The binder covers a mostly helical surface of a DUF4385 domain-containing protein, where two stretches of the target chain present hydrophobic side chains among polar and charged ones. It is a 71-residue minibinder that meets this surface mainly through its strands. None of these designs has been made or assayed, so all structures and binding effects are predictions.

Target sequence: MKEFDYDLDYKTLDFTDAETRSLYRIGRGEQGVLLVRPYTNDICAHWRFKTPEIAVKSANKIFAMYLDYRDSEDFIGMDMCRKFLEMGFTRSRRYANHKTGKKYDEEGNVRPQDPDHMTNRYAQSAKIFKQVRDIVAKNDTYKKMRKEWRSHE

Starting binder: MRVLRNGKKYLFALVENDKPYLLVFDAETGKLLEALTAEGQYRGTDPKLPEDVEAAIEKARRENPELFKNR

In silico complex, binder last:
Amino acid sequence: MKEFDYDLDYKTLDFTDAETRSLYRIGRGEQGVLLVRPYTNDICAHWRFKTPEIAVKSANKIFAMYLDYRDSEDFIGMDMCRKFLEMGFTRSRRYANHKTGKKYDEEGNVRPQDPDHMTNRYAQSAKIFKQVRDIVAKNDTYKKMRKEWRSHE
Amino acid sequence: MRVLRNGKKYLFALVENDKPYLLVFDAETGKLLEALTAEGQYRGTDPKLPEDVEAAIEKARRENPELFKNR
């Protein structure tokens, strides 16, 4: 299994260029989600999680972009949508656990989770992103394209 | 279950039954365009939809009748 390649100079790379596309590695989880131009910029513009209502709109727009990338046979775009959905989940969980977003106090100790960490608005946002991410990441069409991509990494 | 109008062209619904379903409807006609689950993808024009997909579609329409009216 190949990890995401953090050694590339992503500031100089454009993954719409045919030569550059072969450098993309899926990696694990949301690895590299902020590094893959122009997909990062295009998708991040619609990535928000502050309330469940915002998360629904965000996840639906990212899903619409996923469908557009699928119709264009653009696997990098599809996989980047999956990564942003995953980051929507993980970031929403971070704020669900600690509404300030700060896990550690000034002394470096882990703060207690907020009492409502399972039910608050961020927990609700996390559930929305997880549901959409699970459909996309586990879908047989995506998994087939992912396997094909890994065979040429 | 959350239904979101994506502009004037599409309605998206996330329905949580036995598992999550992503449904895409034509916003003007209310017809299903596509459904996605982990196991597959289905077009509204497919001759036969799985019963669980049909149940998710029915739930989305039943719980949001105002979004599926023509007028």

Mutations are always in the binder. Each variant is compared with its parent, the best design up to that point.

## Ala13Phe and Leu22Glu

Together, Ala13Phe and Leu22Glu rank far worse than the starting design. In the parent, Leu22 on strand 3 rests against the target's Phe63, Val132 and Ile135, while Ala13 on strand 2 has no stable contact. The variant cannot be placed reliably on the target, and this pair alone does not reveal which mutation is responsible.

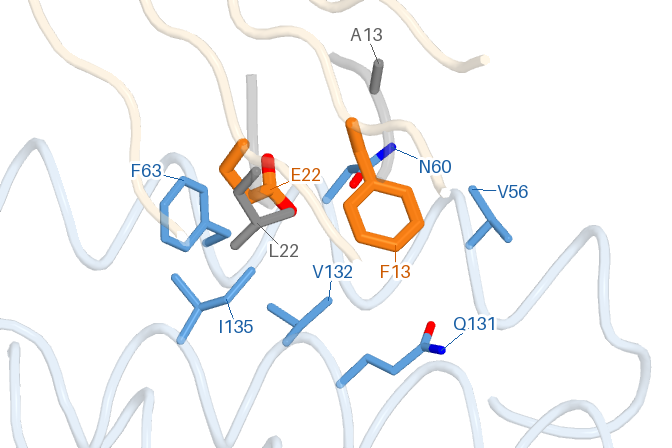
Ala13Phe and Leu22Glu, with old side chains gray, new ones orange, and target residues including Phe63, Val132 and Ile135 blue. In every panel, a dashed line is a polar contact in that particular model; the text follows the consensus of the predictions, so the two can differ.

## Leu22Glu

With Leu22Glu alone, computed binding again goes down sharply, and no dependable binding geometry emerges. The likely reason is the cost of burying a carboxylate against the target's hydrophobic Phe63, Val132 and Ile135. The loss does not require Ala13Phe.

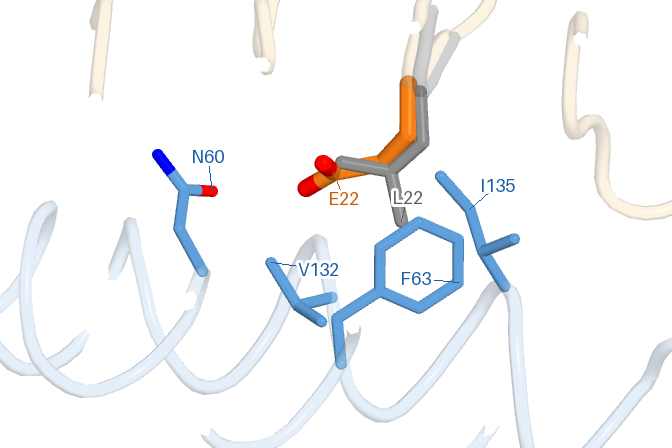
Leu22Glu, laid onto the parent's pose beside target Phe63, Val132 and Ile135.

## Arg2His and Leu4Trp

Combining Arg2His with Leu4Trp makes the modelled interaction much weaker. On the parent's strand 1, Arg2 lies against target Val56, and Leu4 against target Lys57 and Asn60. The variant's placement is uncertain. Tryptophan may be too bulky here, but the two effects cannot be separated.

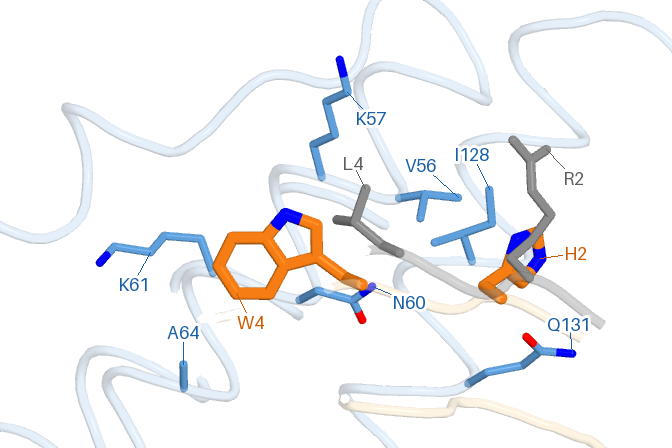
Arg2His and Leu4Trp near target Val56, Lys57 and Asn60.

## Val24Leu

Predicted affinity decreases greatly with Val24Leu. The strand 3 valine only grazes target Phe63 and Leu67, yet the leucine variant finds no convincing orientation. Perhaps the longer side chain disturbs nearby packing, though the contacts do not establish this.

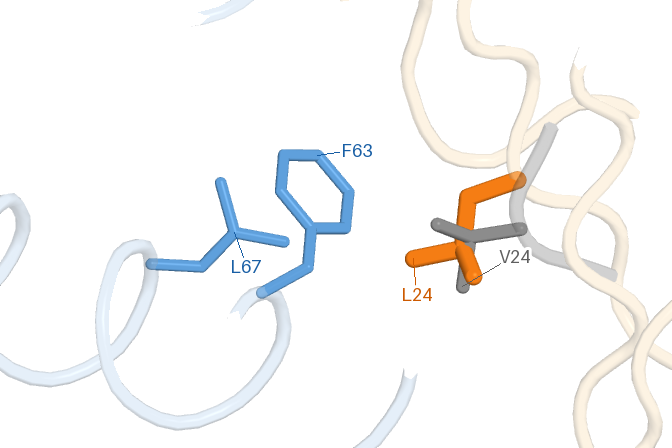
Val24Leu beside target Phe63 and Leu67.

## Glu39Tyr

Glu39Tyr ranks far worse than the parent. This loop glutamate merely brushes target Asp140, and with tyrosine the complex is no longer modelled reliably. So marginal a contact does not explain the size of the loss.

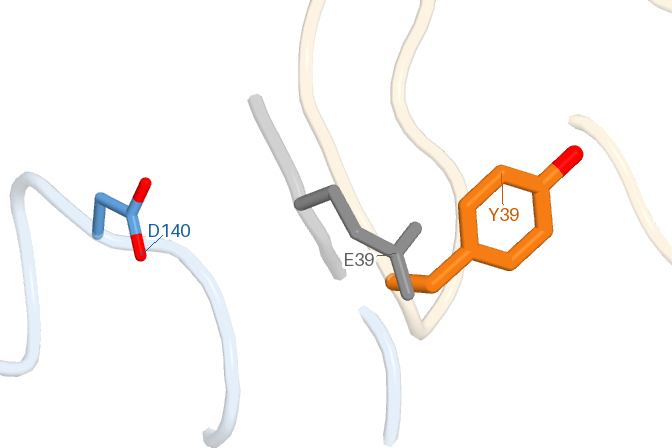
Glu39Tyr near target Asp140.

## Arg43Trp

Arg43Trp is predicted to destabilize the complex. Arg43, on binder strand 5, sits near the target's Arg70, where like charges should repel. Tryptophan removes that pairing but makes no lasting contact of its own.

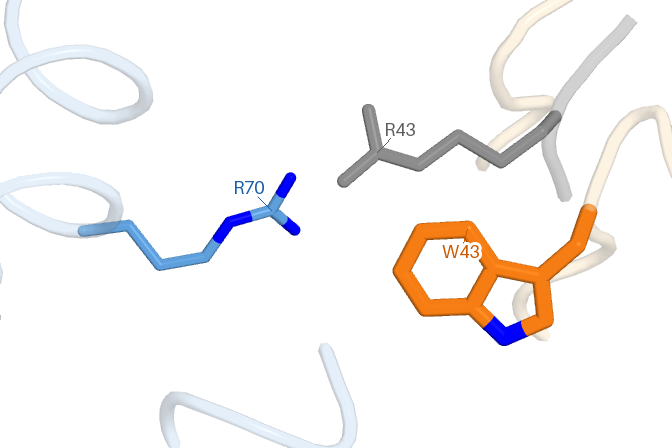
Arg43Trp with target Arg70.

## Arg43Glu

Computed binding also goes down with Arg43Glu. Reversing the charge could in principle create a salt bridge to target Arg70, but the glutamate does not settle against the target.

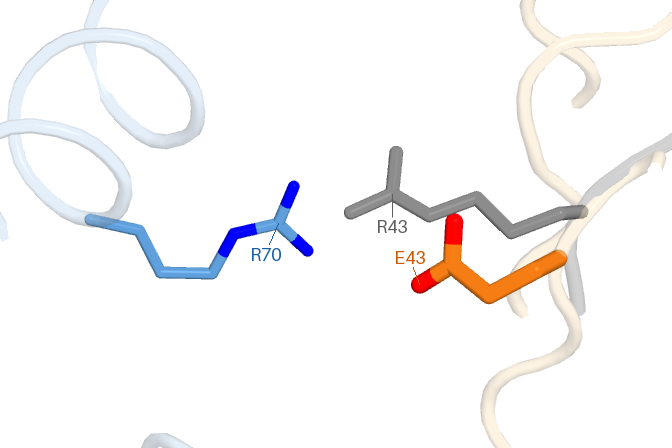
Arg43Glu with target Arg70.

## Arg43Tyr

Arg43Tyr likewise ranks worse, leaving the starting design as the parent. Tyrosine, too, finds no consistent partner. Since aromatic and acidic replacements all lose ground, arginine may serve a role that the contacts miss, perhaps within the binder itself.

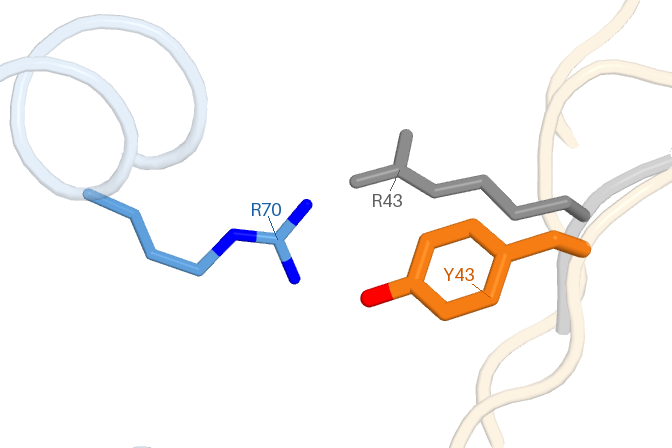
Arg43Tyr with target Arg70.

## Arg2Leu and Pro20Phe

With Arg2Leu and Pro20Phe, the modelled interaction gets much stronger, and this variant becomes the parent. Leu2 keeps the contact with target Val56 and adds Lys57 and Asn60. On strand 3, where proline meets target Gln131 and Ile135, phenylalanine reaches Val56, Ile128, Gln131 and Val132. Its backbone also hydrogen bonds to Gln131.

The binder shifts, bringing its Leu11 and Ala13 against target Asn60 and its Asn6 into a hydrogen bond with target Asp68. Broader hydrophobic coverage plausibly contributes, but neither mutation can be credited alone.

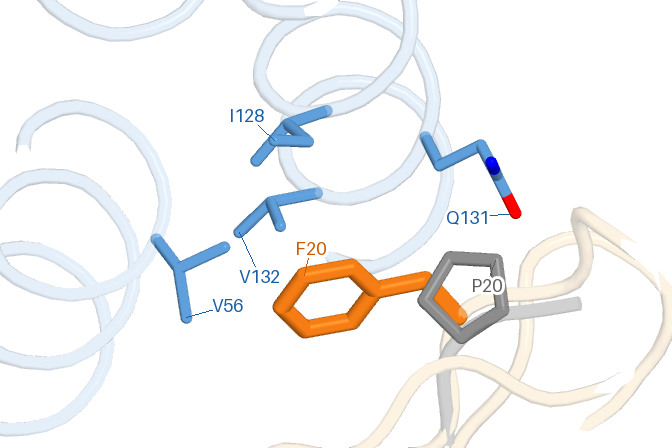
Pro20Phe among target Val56, Ile128, Gln131 and Val132, with the old binder laid onto the new pose.

## Leu11Pro

Leu11Pro sharply decreases predicted affinity. On strand 2, proline retains leucine's contacts with target Phe63 and Ala64 but loses Asn60. The binder's Leu2 and Phe20 also leave target Val56, although hydrogen bonds appear elsewhere. Proline lacks a backbone amide hydrogen and probably distorts the strand.

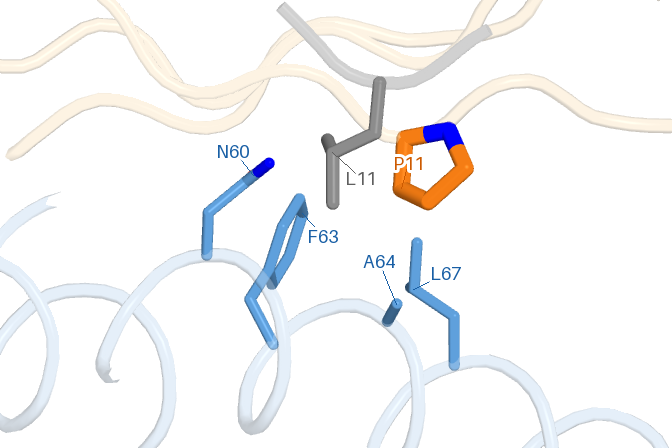
Leu11Pro beside target Asn60, Phe63, Ala64 and Leu67.

## Leu2Glu

Leu2Glu ranks better and is carried forward. Glutamate gives up leucine's contacts with target Val56, Lys57 and Asn60 without forming stable replacements. However, the binder moves, so that its Met1 covers target Lys57 and Asn60 and its Arg5 forms a salt bridge with target Asp68. These gains seem to outweigh the losses, which include the links from binder Asn6 to target Asp68 and from binder Lys9 to target Asp71.

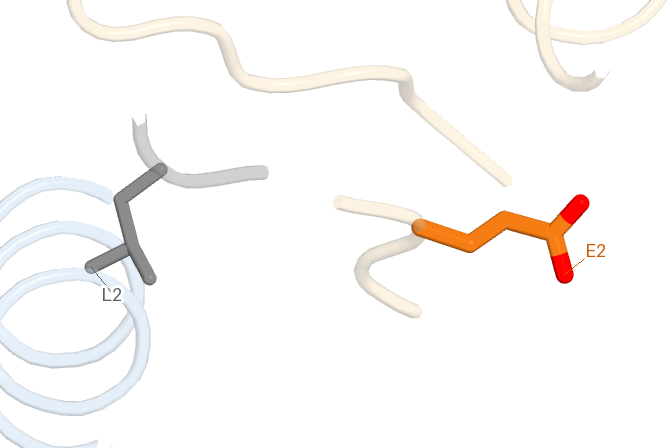
Leu2Glu, with the old binder laid onto the new pose and no target residue near enough to draw.

## Phe20Tyr and Thr37Ser

Pairing Phe20Tyr with Thr37Ser sends computed binding steeply down. Tyr20 keeps target Gln131 but loses Lys127, and binder Leu22 comes away from target Val132 and Ile135. On strand 4, either side chain at position 37 only skims Ile135. The added hydroxyl may unsettle hydrophobic packing, although its effect is not isolated.

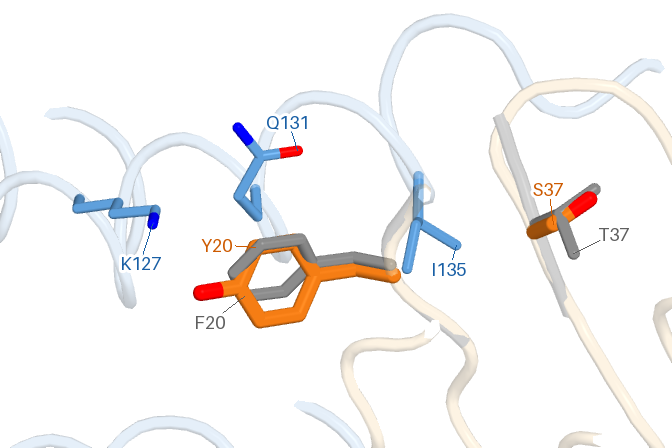
Phe20Tyr and Thr37Ser with target Lys127, Gln131 and Ile135.

## Phe12Tyr

Phe12Tyr is predicted to destabilize the complex severely. The strand 2 phenylalanine spans target Asn60, Phe63, Ala64 and Leu67, whereas tyrosine retains only Phe63 and Ala64. A buried hydroxyl needs room and a hydrogen bonding partner, and this site may not supply them.

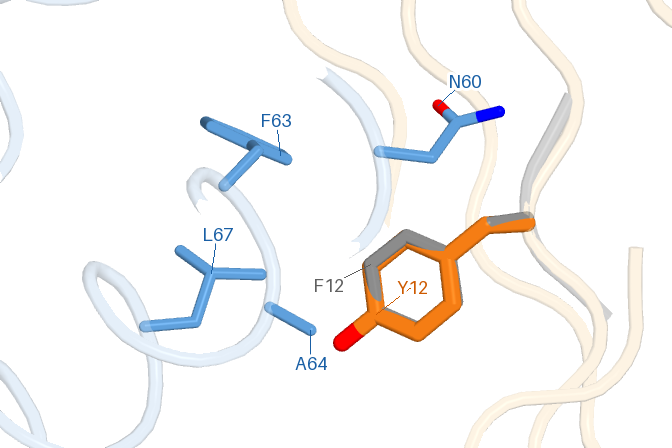
Phe12Tyr with target Asn60, Phe63, Ala64 and Leu67.

## Asn6Asp

The modelled interaction gets much weaker with Asn6Asp. In the current parent this loop asparagine lightly touches target Asp68, and aspartate loses even that contact. Repulsion between the carboxylates is a reasonable explanation.

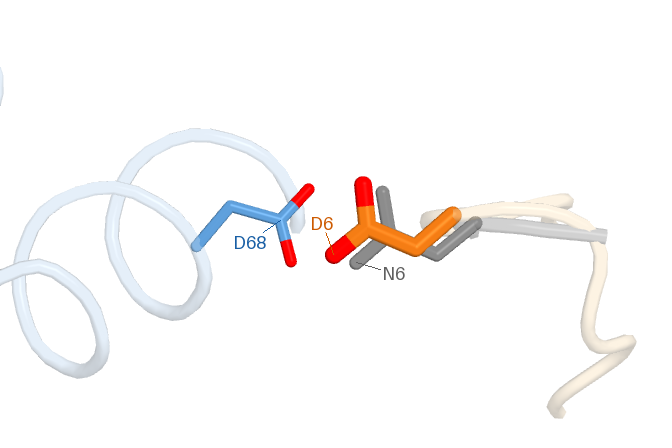
Asn6Asp near target Asp68.

## Leu36Trp

Predicted affinity increases with Leu36Trp, which joins the parent. On strand 4, tryptophan preserves leucine's contacts with target Phe63 and Ile135 and extends to Tyr66, Leu67 and Asn139. The broad indole ring appears to fill space that leucine leaves open. Elsewhere, binder Arg5 settles against target Asp68, and binder Arg43 is no longer close to target Arg70.

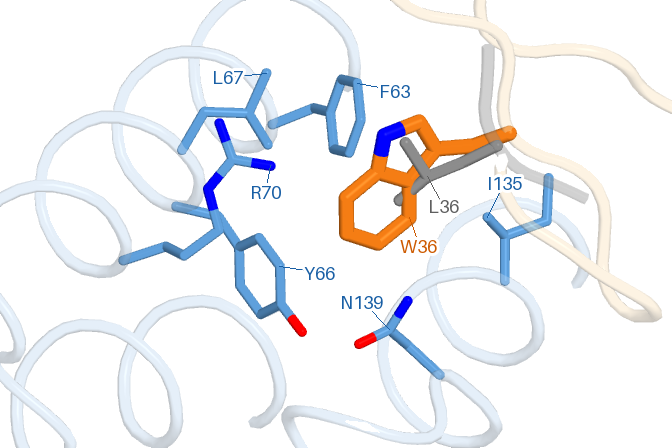
Leu36Trp among target Phe63, Tyr66, Leu67, Ile135 and Asn139.

## Arg5Leu and Thr37Asn

The variant carrying Arg5Leu and Thr37Asn ranks worse. On strand 1, leucine trades arginine's salt bridges to target Asp68 and Asp71 for contact with Ala64, while binder position 37 stays marginal to target Ile135. Binder Asn6 regains a hydrogen bond to Asp68. The lost charge pairing is the likelier cause, though Thr37Asn may contribute.

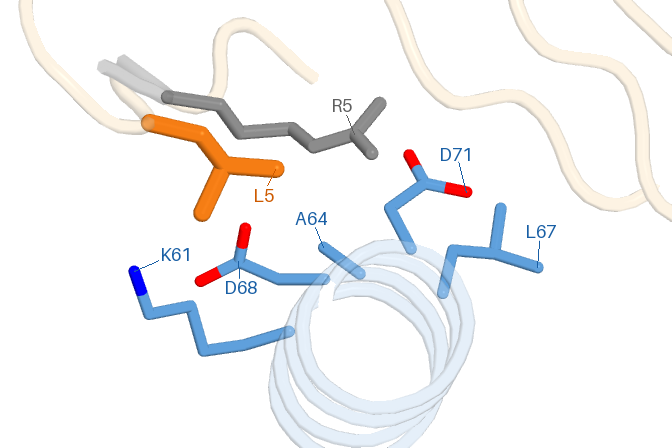
Arg5Leu near target Ala64, Asp68 and Asp71.

## Arg5Asn and Glu34Trp

Arg5Asn with Glu34Trp greatly weakens the modelled interaction, leaving no trustworthy pose. Neither new residue can maintain the parent's salt bridges, which run from Arg5 to target Asp68 and Asp71 and from Glu34 on strand 4 to target Arg70. These pairs may help orient the binder, but their separate contributions are unresolved.

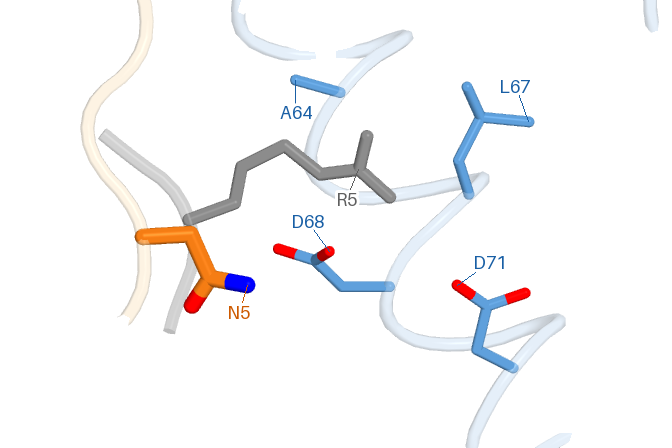
Arg5Asn, laid onto the parent's pose near target Asp68 and Asp71.

## Leu14Tyr

Leu14Tyr leaves computed binding about the same, and the parent is retained. The strand 2 leucine touches target Val56 and Val132, whereas tyrosine has no persistent contact. The binder repositions, with its Met1 leaving target Lys57 and Asn60, its Glu2 meeting Val56 and Lys57, and its Leu4 meeting Lys61. Gains and losses apparently balance.

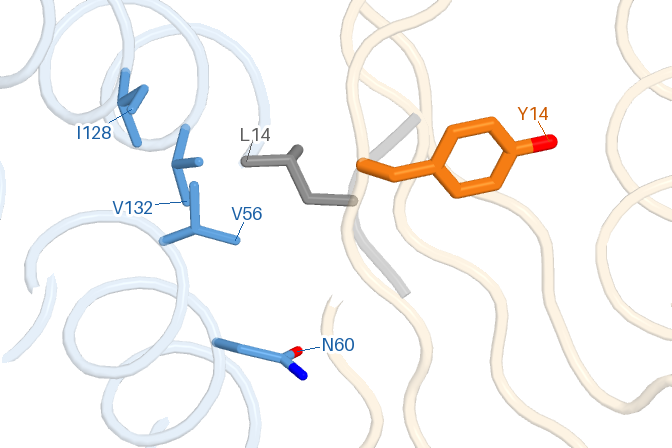
Leu14Tyr with target Val56, Asn60, Ile128 and Val132.

## Phe12Leu and Leu22Tyr

Phe12Leu and Leu22Tyr together cause a large decrease in predicted affinity. Leu12 keeps target Asn60 and Ala64 but loses Phe63 and Leu67. Tyr22 retains leucine's partners and adds hydrogen bonds to target Ala59 and Asn60. The smaller residue may leave a gap, or the larger may crowd the site. In either case, added hydrogen bonds do not guarantee a better rank.

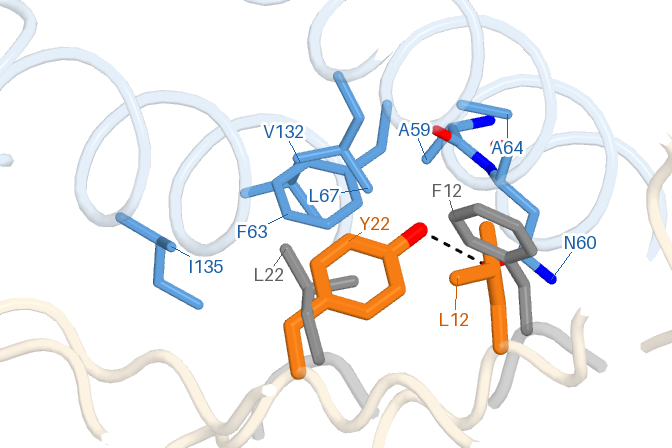
Phe12Leu and Leu22Tyr with target residues including Ala59, Asn60, Phe63 and Leu67.

## The resulting design

The best design carries Arg2Glu, Pro20Phe and Leu36Trp relative to the start. It ranks far better than the starting binder, and its interface is predicted with confidence.

Final binder: MEVLRNGKKYLFALVENDKFYLLVFDAETGKLLEAWTAEGQYRGTDPKLPEDVEAAIEKARRENPELFKNR

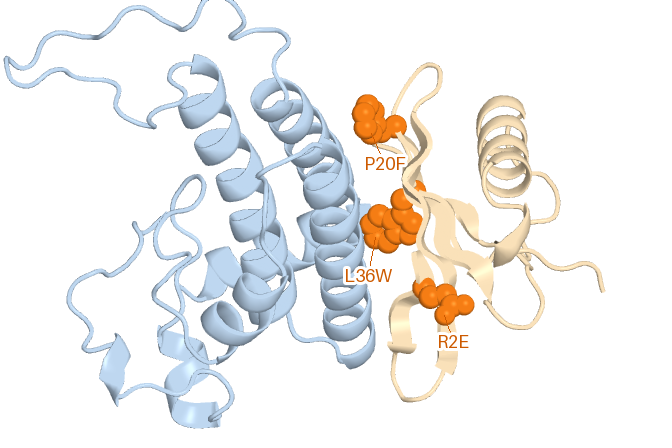
The whole complex, with the target pale blue, the binder pale orange and side chains that differ from the start as orange spheres.

The predictions favor a hydrophobic center built around the target's Phe63, Leu67, Val132 and Ile135. The binder covers it with phenylalanine at position 12, leucine at 22 and tryptophan at 36, while phenylalanine at 20 extends the interface toward target Ile128 and Gln131. At the rim, the preferred design supplies complementary charges: binder Arg5 for target Asp68 and Asp71, binder Glu34 for target Arg70, and binder Glu16, never varied here, for target Lys127. Binder positions 2 and 14 can give up direct contact when the pose adjusts.

The predictions disfavor a charge at binder position 22, tyrosine at 12 and possibly at 20, proline at 11, and aspartate at 6. They also favor keeping the binder's Val24, Glu39 and Arg43, although the contacts do not show why.